# Side-chain swaps in a nanobody against an HflD homolog

The site on this target, the high frequency lysogenization protein HflD homolog from Xanthomonadales, poses a mixed chemical problem. Helices carrying nonpolar and charged side chains lie beside an acidic loop, so a binder must cover hydrocarbon surface without leaving polar groups unpaired. Every structure and binding effect described here is a computational prediction rather than a measurement.

Target sequence: MKDRALALAALLQALEAVTRLARQGQVPQELAEPLIASAFRIDADSTEAVYGGAAHLRVGLQLLAAHAGGQPGSSAPLARMGMNVLQVERSLAARQEMLRGLGRGIEDLAQASGHLPMLDPARLSGLGELYAQTISKLTPRVMVQGEPTVLSRSDVVLQIRALLMAAVRAAVLWRQLGGSYWDFFLRRGAIAEAARRWLRTIES

Starting nanobody: DVQLQASGGGSVQAGGSLRLSCVASQNTFRSISMGWYRQVPGSQRERVALISYWGTSYAGSVEGRFTISRDNAKNSIYLQMNNLKPEDSAVYYCRAIYSRAYWGQGTQVTVSS

Co-folded model of the target and the binder:
């Protein structure tokens, strides 16, 4: 459960970052950076190492504890968006040619931009374009609501798509760790406790 | 815990082929990534081929000659090695990441000129 909770925290944090970006045109670097980095970490040695350490997912862990516990700070739109991403991941898992195209695209992007900061526009645009060419064509679509003037900016749309790629990455991880929809009906208390244990571990 | 059993190594002349197998004690579809690494004495292990959630990747020195594949029904991954060269001689290790990294026992590949 501990590793599944970390993956769900990453999913919620990515979607929180998408929400802030769609409404405000910007998102804190520390919120987004570990998620974008995870898309390039195809060879991490542990679940935690995918995100460079659990401390980077503090916001996601707080959101997970609130949503799994039914406490203040939870959001039905955020939870619904999370479920949509899990469904999109299921569609992606059945599309082996699309997965191969994503893998080649990620490696090409990593090679071309390996010296750049993780949130450099070239990296974000590259991930956003990969998402648009692949995952955006799947059903269901992940609908992002926000300010129309913000969402008319192509640089914002590409950043949102890059974060949605990271959200899908977290969904893949969750399923690979044995995650199922039964967790949300039968194990919500265990999910919330796992999130709180992570939060205690990362606070000094 | 996960156990990985690698096999299929041996001796072959340059230009020959070998197929390595790695059997996992858990379903291979549940791994974050699975791959093959190789090591010559006195050097660090190097990545040869990888299956991840985004697909397959290869070291430049083996691209076009080696193919990694997965059979989830048999909980196995494979490395088809074609057009082998003497520099491909090494101990080959399979690796799988579930919650943490697991390594198989090595299998020796020797390519004679």
């Amino acid at each position: 459960m501990k590793d599944r909770a970390l993956a769900l925290a990453a999913l919620l944090q990515a979607l929180e970052a998408v929400t802030r970006l769609a409404r405000q045109g910007q998102v804190p670097q520390e919120l987004a950076e570990p998620l974008i980095a995870s898309a390039f970490r195809i060879d991490a040695d542990s679940t935690e190492a995918v995100y460079g350490g659990a401390a980077h997912l503090r916001v996601g862990l707080q959101l997970l504890a609130a949503h799994a516990g039914g406490q203040p700070g939870s959001s039905a739109p955020l939870a619904r968006m999370g479920m949509n991403v899990l469904q999109v991941e299921r569609s992606l898992a059945a599309r082996q040619e699309m997965l191969r195209g994503l893998g080649r695209g990620i490696e090409d992007l990593a090679q071309a931009s390996g010296h750049l900061p993780m949130l450099d526009p070239a990296r974000l645009s590259g991930l956003g374009e990969l998402y648009a060419q692949t995952i955006s064509k799947l059903t269901p679509r992940v609908m992002v609501q926000g300010e129309p003037t913000v969402l008319s900016r192509s640089d914002v749309v590409l950043q949102i798509r890059a974060l949605l790629m990271a959200a899908v990455r977290a969904a893949v991880l969750w399923r690979q760790l044995g995650g199922s929809y039964w967790d949300f009906f039968l194990r919500r208390g265990a999910i919330a406790e796992a999130a709180r244990r992570w939060l205690r571990t990362i606070e000094s | 815990d996960v156990q990985l059993q690698a096999s299929g190594g041996g001796s072959v002349q340059a230009g020959g082929s070998l197929r390595l197998s790695c059997v996992a004690s858990q379903n291979t579809f549940r791994s974050i990534s699975m791959g093959w690494y190789r090591q010559v004495p006195g050097s660090q292990r190097e990545r040869v081929a990888l299956i991840s959630y985004w697909g397959t990747s290869y070291a430049g020195s083996v691209e076009g000659r080696f193919t990694i594949s997965r059979d989830n029904a048999k909980n196995s991954i494979y490395l088809q090695m074609n057009n082998l060269k003497p520099e491909d001689s090494a101990v080959y290790y399979c690796r799988a990441i579930y919650s943490r990294a697991y390594w198989g026992q090595g299998t020796q590949v020797t390519v004679s000129s």

Residues are numbered sequentially along each chain, without an antibody numbering scheme. Each variant is built from and compared with the best design so far, called the parent. All swaps are in the binder.

## W54H

Binder Trp54, in CDR2, packs against target Leu102, Gly103, Ile106, Met165 and Arg169 and hydrogen-bonds to the backbones of Ala39 and Gly103. The W54H variant is predicted to be the weaker binder. It yields no reliable pose, but histidine is probably too small and polar for this largely nonpolar pocket.

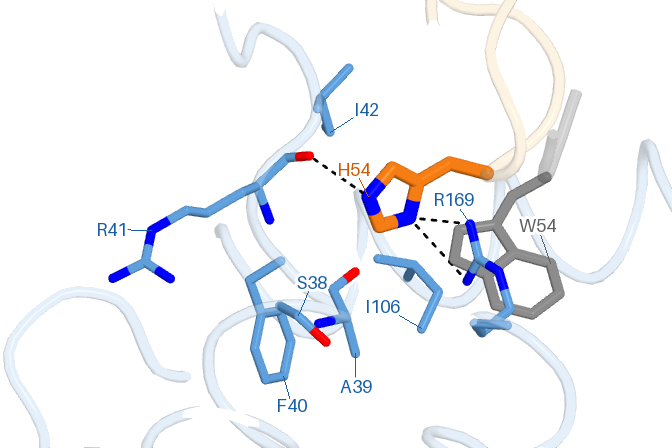
W54H near target Ala39, Ile106 and Arg169, with the old side chain gray, the new one orange and target residues blue. These views use one predicted model apiece and draw its polar contacts as dashes; the text counts only contacts that most of the models share.

## I32V

Binder Ile32, in CDR1, rests on target Leu173. Given I32V, the variant is expected to fall far short of the parent. Its placement is uncertain, though losing one carbon may leave the side chain too short to pack well.

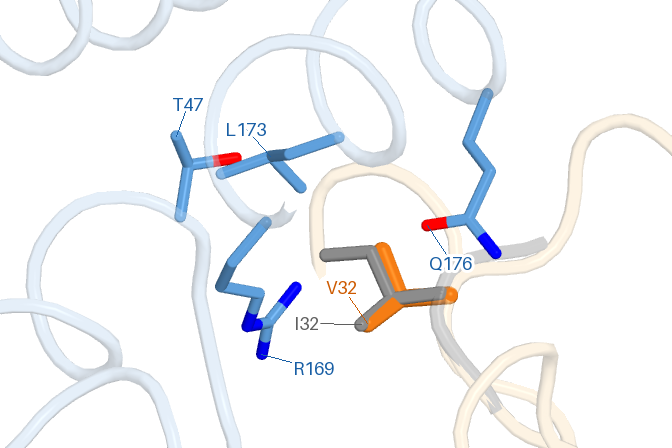
I32V near target Thr47, Leu173 and Gln176.

## I97T

Binder Ile97, in CDR3, lies against Asp45 of the target's acidic loop. The predicted consequence of I97T for complex formation is a gain. Thr97 keeps that contact and hydrogen-bonds to the backbone of target Ala44, while the binder's Ile32 backbone bonds to target Gln176. Threonine retains a branched shape and adds a hydroxyl, which likely suits the polar loop. This variant becomes the parent.

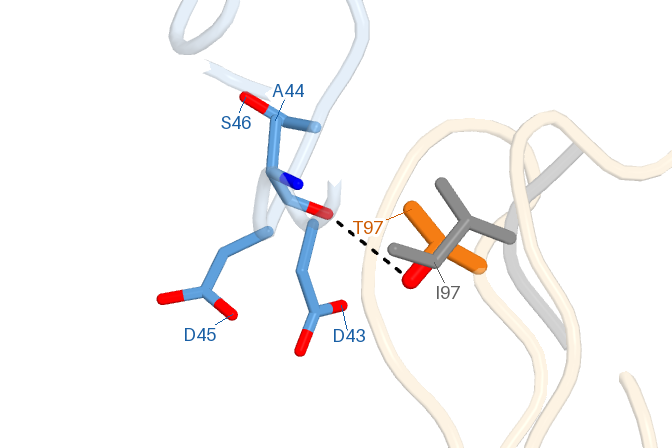
I97T beside target Ala44, Asp45 and Ser46.

## I32Y

Binder Ile32 now touches target Thr47 and Leu173, with its backbone bonded to Gln176. If I32Y is made, the nanobody is predicted to bind worse. Tyr32 packs on target Val50, Leu173 and Gln176 and bonds to the Ala44 backbone, but binder Thr97 loses its own bond there, and Trp54 leaves target Leu99. The larger ring appears to displace existing interactions.

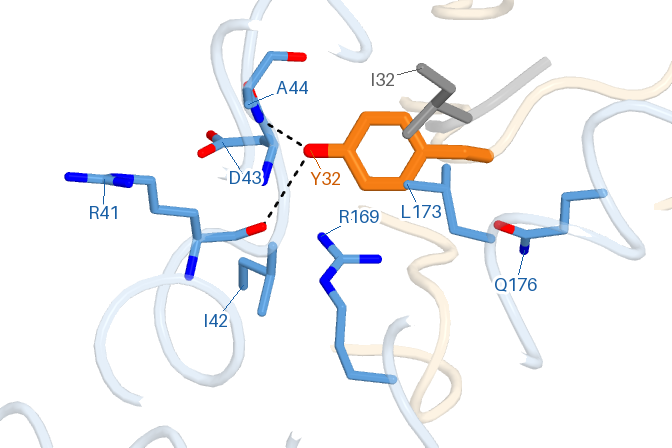
I32Y near target Ala44, Leu173 and Gln176.

## Y53F, R95Q, Y98N and R100I

Binder Tyr53, in CDR2, bonds to the target's Ala39 backbone and packs on Ile42, Arg169 and Val172. In CDR3, Arg95 forms salt bridges with target Asp43 and Asp45, while Tyr98 and Arg100 only graze the Asp45–Thr47 stretch. This variant is modelled as a much weaker binder, and no dependable pose emerges. Removing a hydroxyl and two positive charges near an acidic loop could be costly, but the swaps cannot be separated.

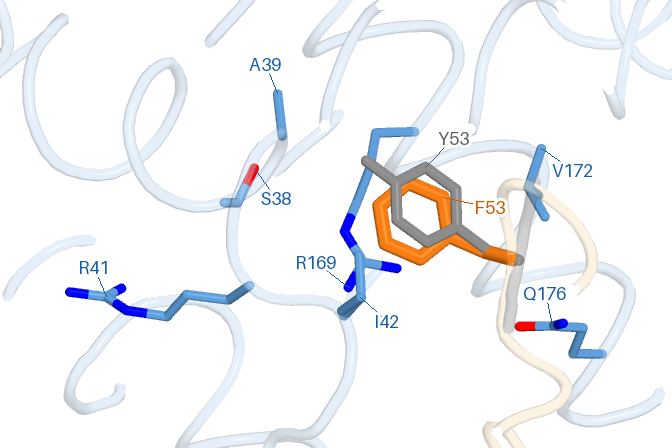
Y53F near target Ala39, Ile42, Arg169 and Val172.

## L50M

Binder Leu50, in CDR2, covers target Ile42 and Asp43. With L50M, binding is expected to fall short of the parent's. Met50 touches only Asp43, binder Arg47 moves its salt bridge from target Asp43 to Glu107, and Trp54 loses target Leu99. Leucine's branch probably fits Ile42 better than a straight chain does.

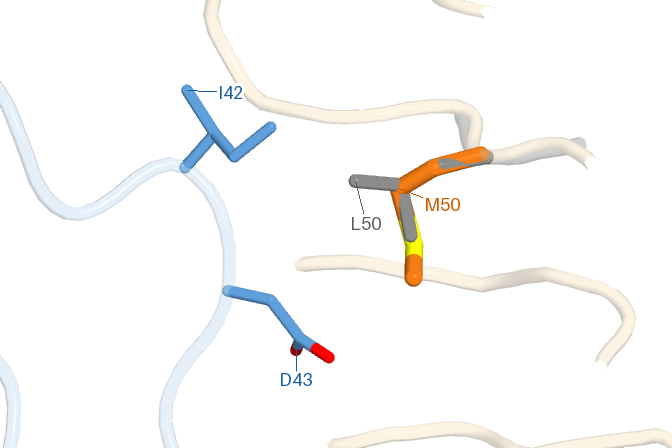
L50M beside target Ile42 and Asp43.

## W54M

In this parent, binder Trp54 is surrounded by target Leu92, Leu99, Leu102, Gly103, Ile106, Met165, Val168 and Arg169. W54M makes essentially no difference to predicted complex formation. Met54 keeps Leu99, Leu102, Gly103 and Ile106, and binder Ile32 adds packing on target Gln176. Together with the histidine result, this suggests that nonpolar bulk matters more here than aromaticity. The parent retains tryptophan.

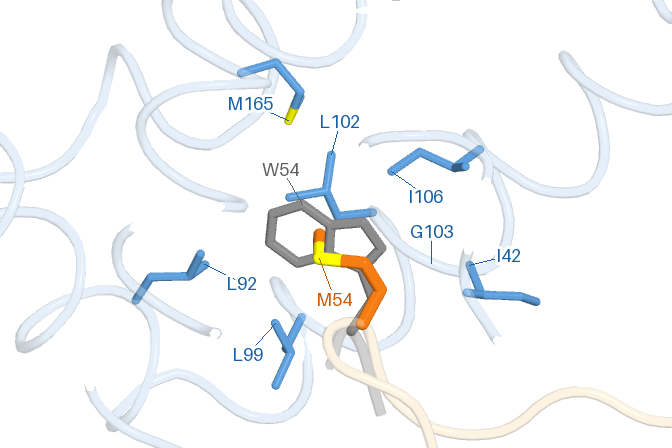
W54M among target Leu99, Leu102, Gly103 and Ile106.

## R30F, I32V, L50Y and T97V

Binder Arg30, in CDR1, skims target Gln176 and Gly178. Ile32 contacts target Thr47, Leu173 and Gln176, Leu50 covers Ile42 and Asp43, and Thr97 engages Ala44 and Asp45. With these four swaps, the nanobody is predicted to bind far worse, and its pose is unresolved. I32V was already unfavorable alone and Val97 lacks a hydroxyl, but each swap's share is unknown.

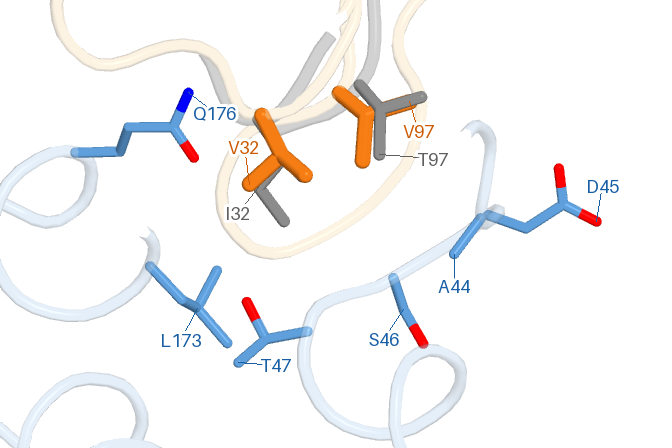
I32V and T97V near target Ala44, Asp45, Leu173 and Gln176.

## F29D, S33T, G55S and T56V

In CDR1, binder Phe29 brushes target Gln176, and Ser33 lightly touches Ile42 through Ala44. Gly55 and Thr56, in CDR2, make no stable contact. The resulting variant is predicted to be a much stronger binder and becomes the parent.

Thr33 hydrogen-bonds to the target's Ile42 backbone, Ser55 packs on Glu107, and the Val56 backbone bonds to Glu107. Asp29 remains peripheral. Binder Trp54 gains a bond to the target's Ala39 backbone, and the backbone bond to Gln176 passes from binder Ile32 to Ser31. Engaging previously idle positions plausibly helps, although no single swap can be credited.

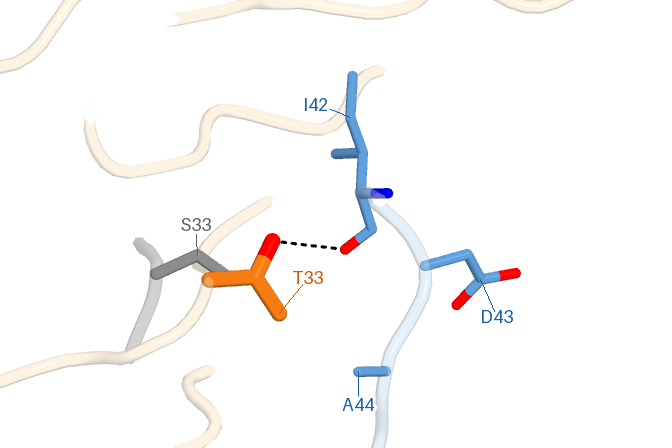
S33T beside target Ile42, Asp43 and Ala44.

## I32Y in the new parent

Binder Ile32 here packs on target Val50 and Leu173. Given I32Y, the variant is expected to bind less well than the parent. Tyr32 bonds to the target's Arg41 backbone and touches Asp43, Ala44, Val50 and Arg169. Binder Trp54 exchanges its bond to target Ala39 for one to Gly103, and Ser55 and Val56 both release target Glu107. Again, accommodating the ring seems to cost contacts elsewhere.

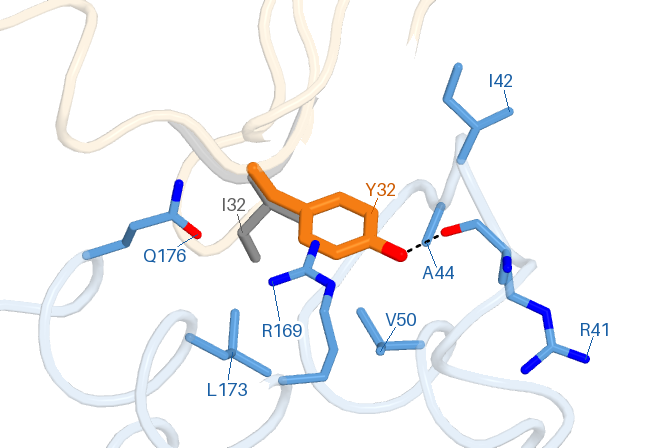
I32Y near target Arg41, Ala44, Val50 and Leu173.

## L50F, Y53L, S57D and R95K

Binder Leu50 covers target Ile42 and Asp43, while Tyr53 now packs on Leu99 and Val172 and hydrogen-bonds to Arg175. Ser57, in CDR2, grazes target Ile42, and Arg95 only skirts Asp43 through Asp45. The computed effect on complex formation is a large loss.

Lys95 forms salt bridges with target Asp43 and Asp45, and Asp57 touches Ile42. However, Phe50 loses Ile42, Leu53 keeps its packing but cannot bond to Arg175, and binder Thr33, Trp54 and Ser55 each give up an interaction. These losses presumably outweigh the new ion pairs, though no swap is isolated.

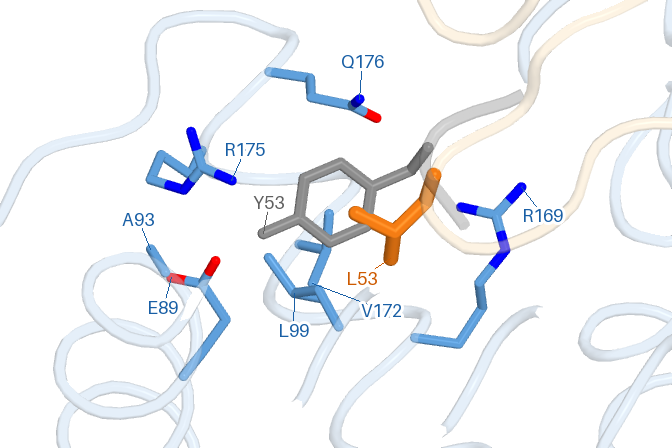
Y53L near target Leu99, Val172 and Arg175.

## V56R

Binder Val56 contacts target Glu107 only through a backbone hydrogen bond. If V56R is made, the nanobody is predicted to bind better. Arg56 keeps that bond, packs along Glu107 and forms a salt bridge with it, while the binder's Asp29 backbone bonds to target Gln176. A long, positive side chain likely complements the carboxylate as valine cannot. The swap is carried forward.

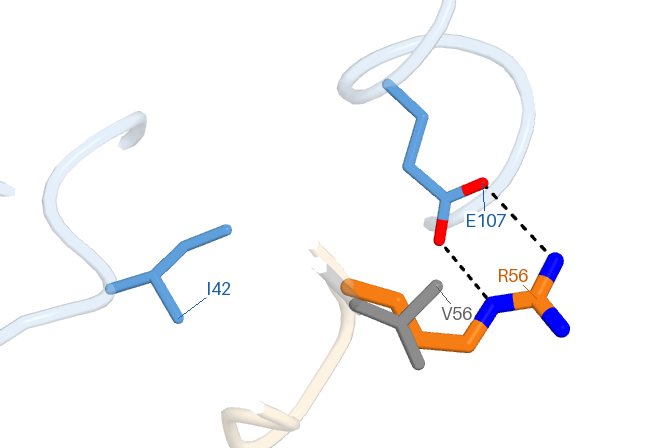
V56R near target Glu107 and Ile42.

## S57P

Binder Ser57 has only glancing contact with target Ile42. The S57P variant is modelled as weaker than its parent. Pro57 packs on Ile42, binder Trp54 adds target Gly103, and Arg95 bonds to the acidic loop's backbone. However, binder Asp29 and Arg30 lose target Gln176, and Ile32 loses Val50. Proline's rigid backbone may shift the pose at the expense of CDR1.

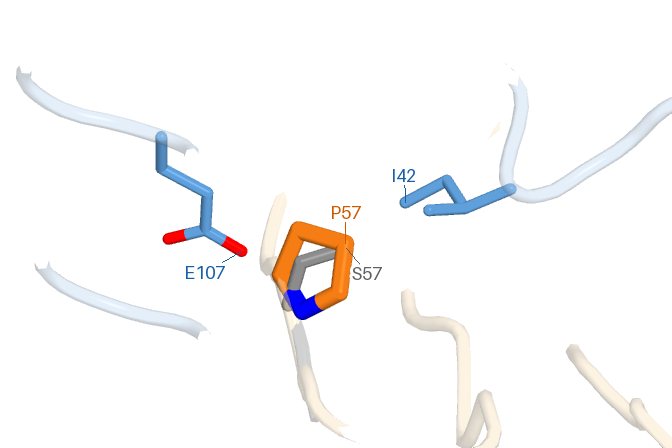
S57P near target Ile42 and Glu107, with the old binder laid onto the new pose.

## S52I

Binder Ser52, in CDR2, sits against target Ile42. With S52I, the variant is expected to fall far below the parent in binding. Ile52 still touches Ile42, and binder Arg95 gains a salt bridge with target Asp45. Binder Tyr53 switches its bond from target Arg175 to Glu89, Asp29 loses Gln176, and Ile32 loses Val50. The space probably accommodates only a small side chain.

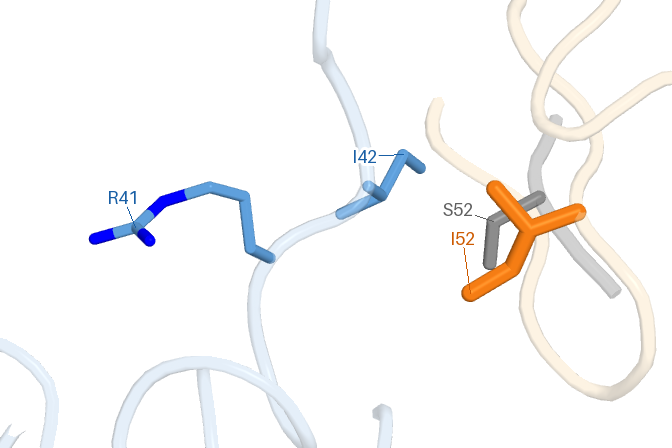
S52I beside target Arg41 and Ile42.

## Y53W

Binder Tyr53 packs on target Leu99 and Val172 and bonds to Arg175. The predicted consequence of Y53W is a large loss of binding. Trp53 lies on Arg169 and Val172 and makes no bond to Arg175. Binder Arg95 gains interactions with the acidic loop, but Asp29 and Arg30 lose target Gln176, and Thr33 loses its bond to Ile42. The missing hydroxyl and wider ring may both contribute.

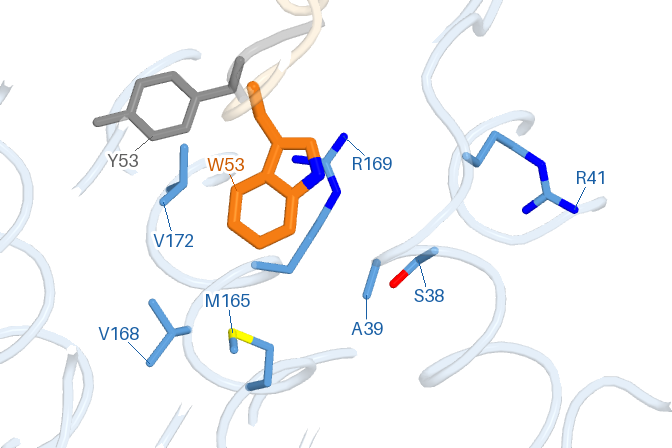
Y53W near target Ala39, Arg169 and Val172.

## R30Q, S31N, R56K and S57R

In CDR1, binder Arg30 packs on target Gln176, and the Ser31 backbone bonds to it. Arg56 pairs with target Glu107, and Ser57 grazes Ile42. If these swaps are made, the nanobody is predicted to bind far worse.

Gln30 engages target Arg175 and Gln176, Asn31 keeps the backbone bond, and Arg57 bonds to the Phe40 backbone. However, Lys56 retains only its backbone bond to Glu107, binder Ile32 loses target Val50 and Leu173, and Asp29 loses Gln176. The lost salt bridge and packing offer a plausible explanation, but the cause cannot be assigned to one swap.

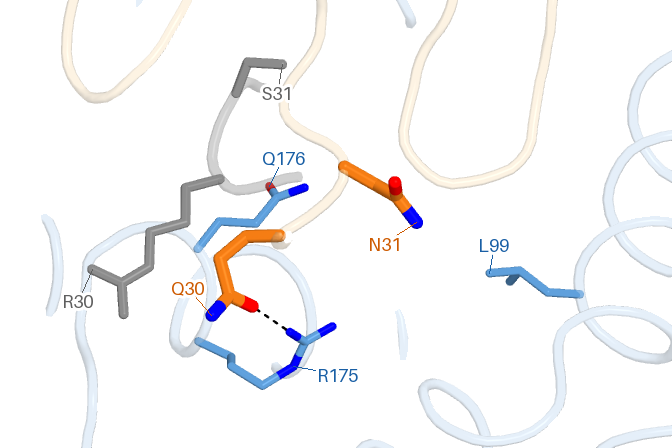
R30Q and S31N near target Arg175 and Gln176.

## The best design

The best design is the V56R variant, which differs from the start by F29D, S33T, G55S, T56R and I97T. It is predicted to bind far better than the starting nanobody, and its interface is modelled with confidence.

Final sequence: DVQLQASGGGSVQAGGSLRLSCVASQNTDRSITMGWYRQVPGSQRERVALISYWSRSYAGSVEGRFTISRDNAKNSIYLQMNNLKPEDSAVYYCRATYSRAYWGQGTQVTVSS

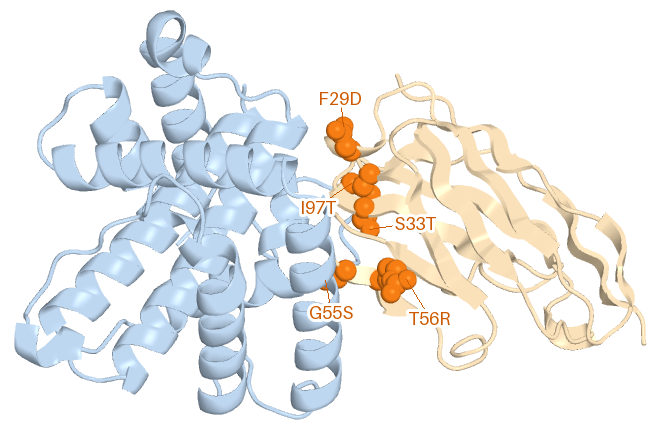
The whole final complex, with the target pale blue, the binder pale orange and side chains that differ from the start as orange spheres.

## What the target wants from a binder

On the helices, the predictions favor a large nonpolar residue at binder position 54, either tryptophan or methionine, against target Leu99, Leu102 and Ile106. They favor tyrosine at 53 to cover Val172 and bond to Arg175, isoleucine at 32 against Val50 and Leu173, and arginine at 56 to pair with Glu107. The CDR1 backbone supplies hydrogen bonds to target Gln176.

Along the target's loop, they favor leucine at binder position 50 and a small residue at 52, both against Ile42, and threonine at 97 to bond to the backbone. Binder Thr33 adds another such bond and Arg95 pairs with target Asp43, though neither is tested alone. The backbones of binder Ser99 and Ala101 bond to those of target Thr47 and Asp45.

The predictions disfavor histidine at binder position 54, valine or tyrosine at 32, methionine at 50, isoleucine at 52, tryptophan at 53 and proline at 57. Several disfavored variants form new bonds while losing established ones, so an added contact appears most useful when the rest of the interface stays in place.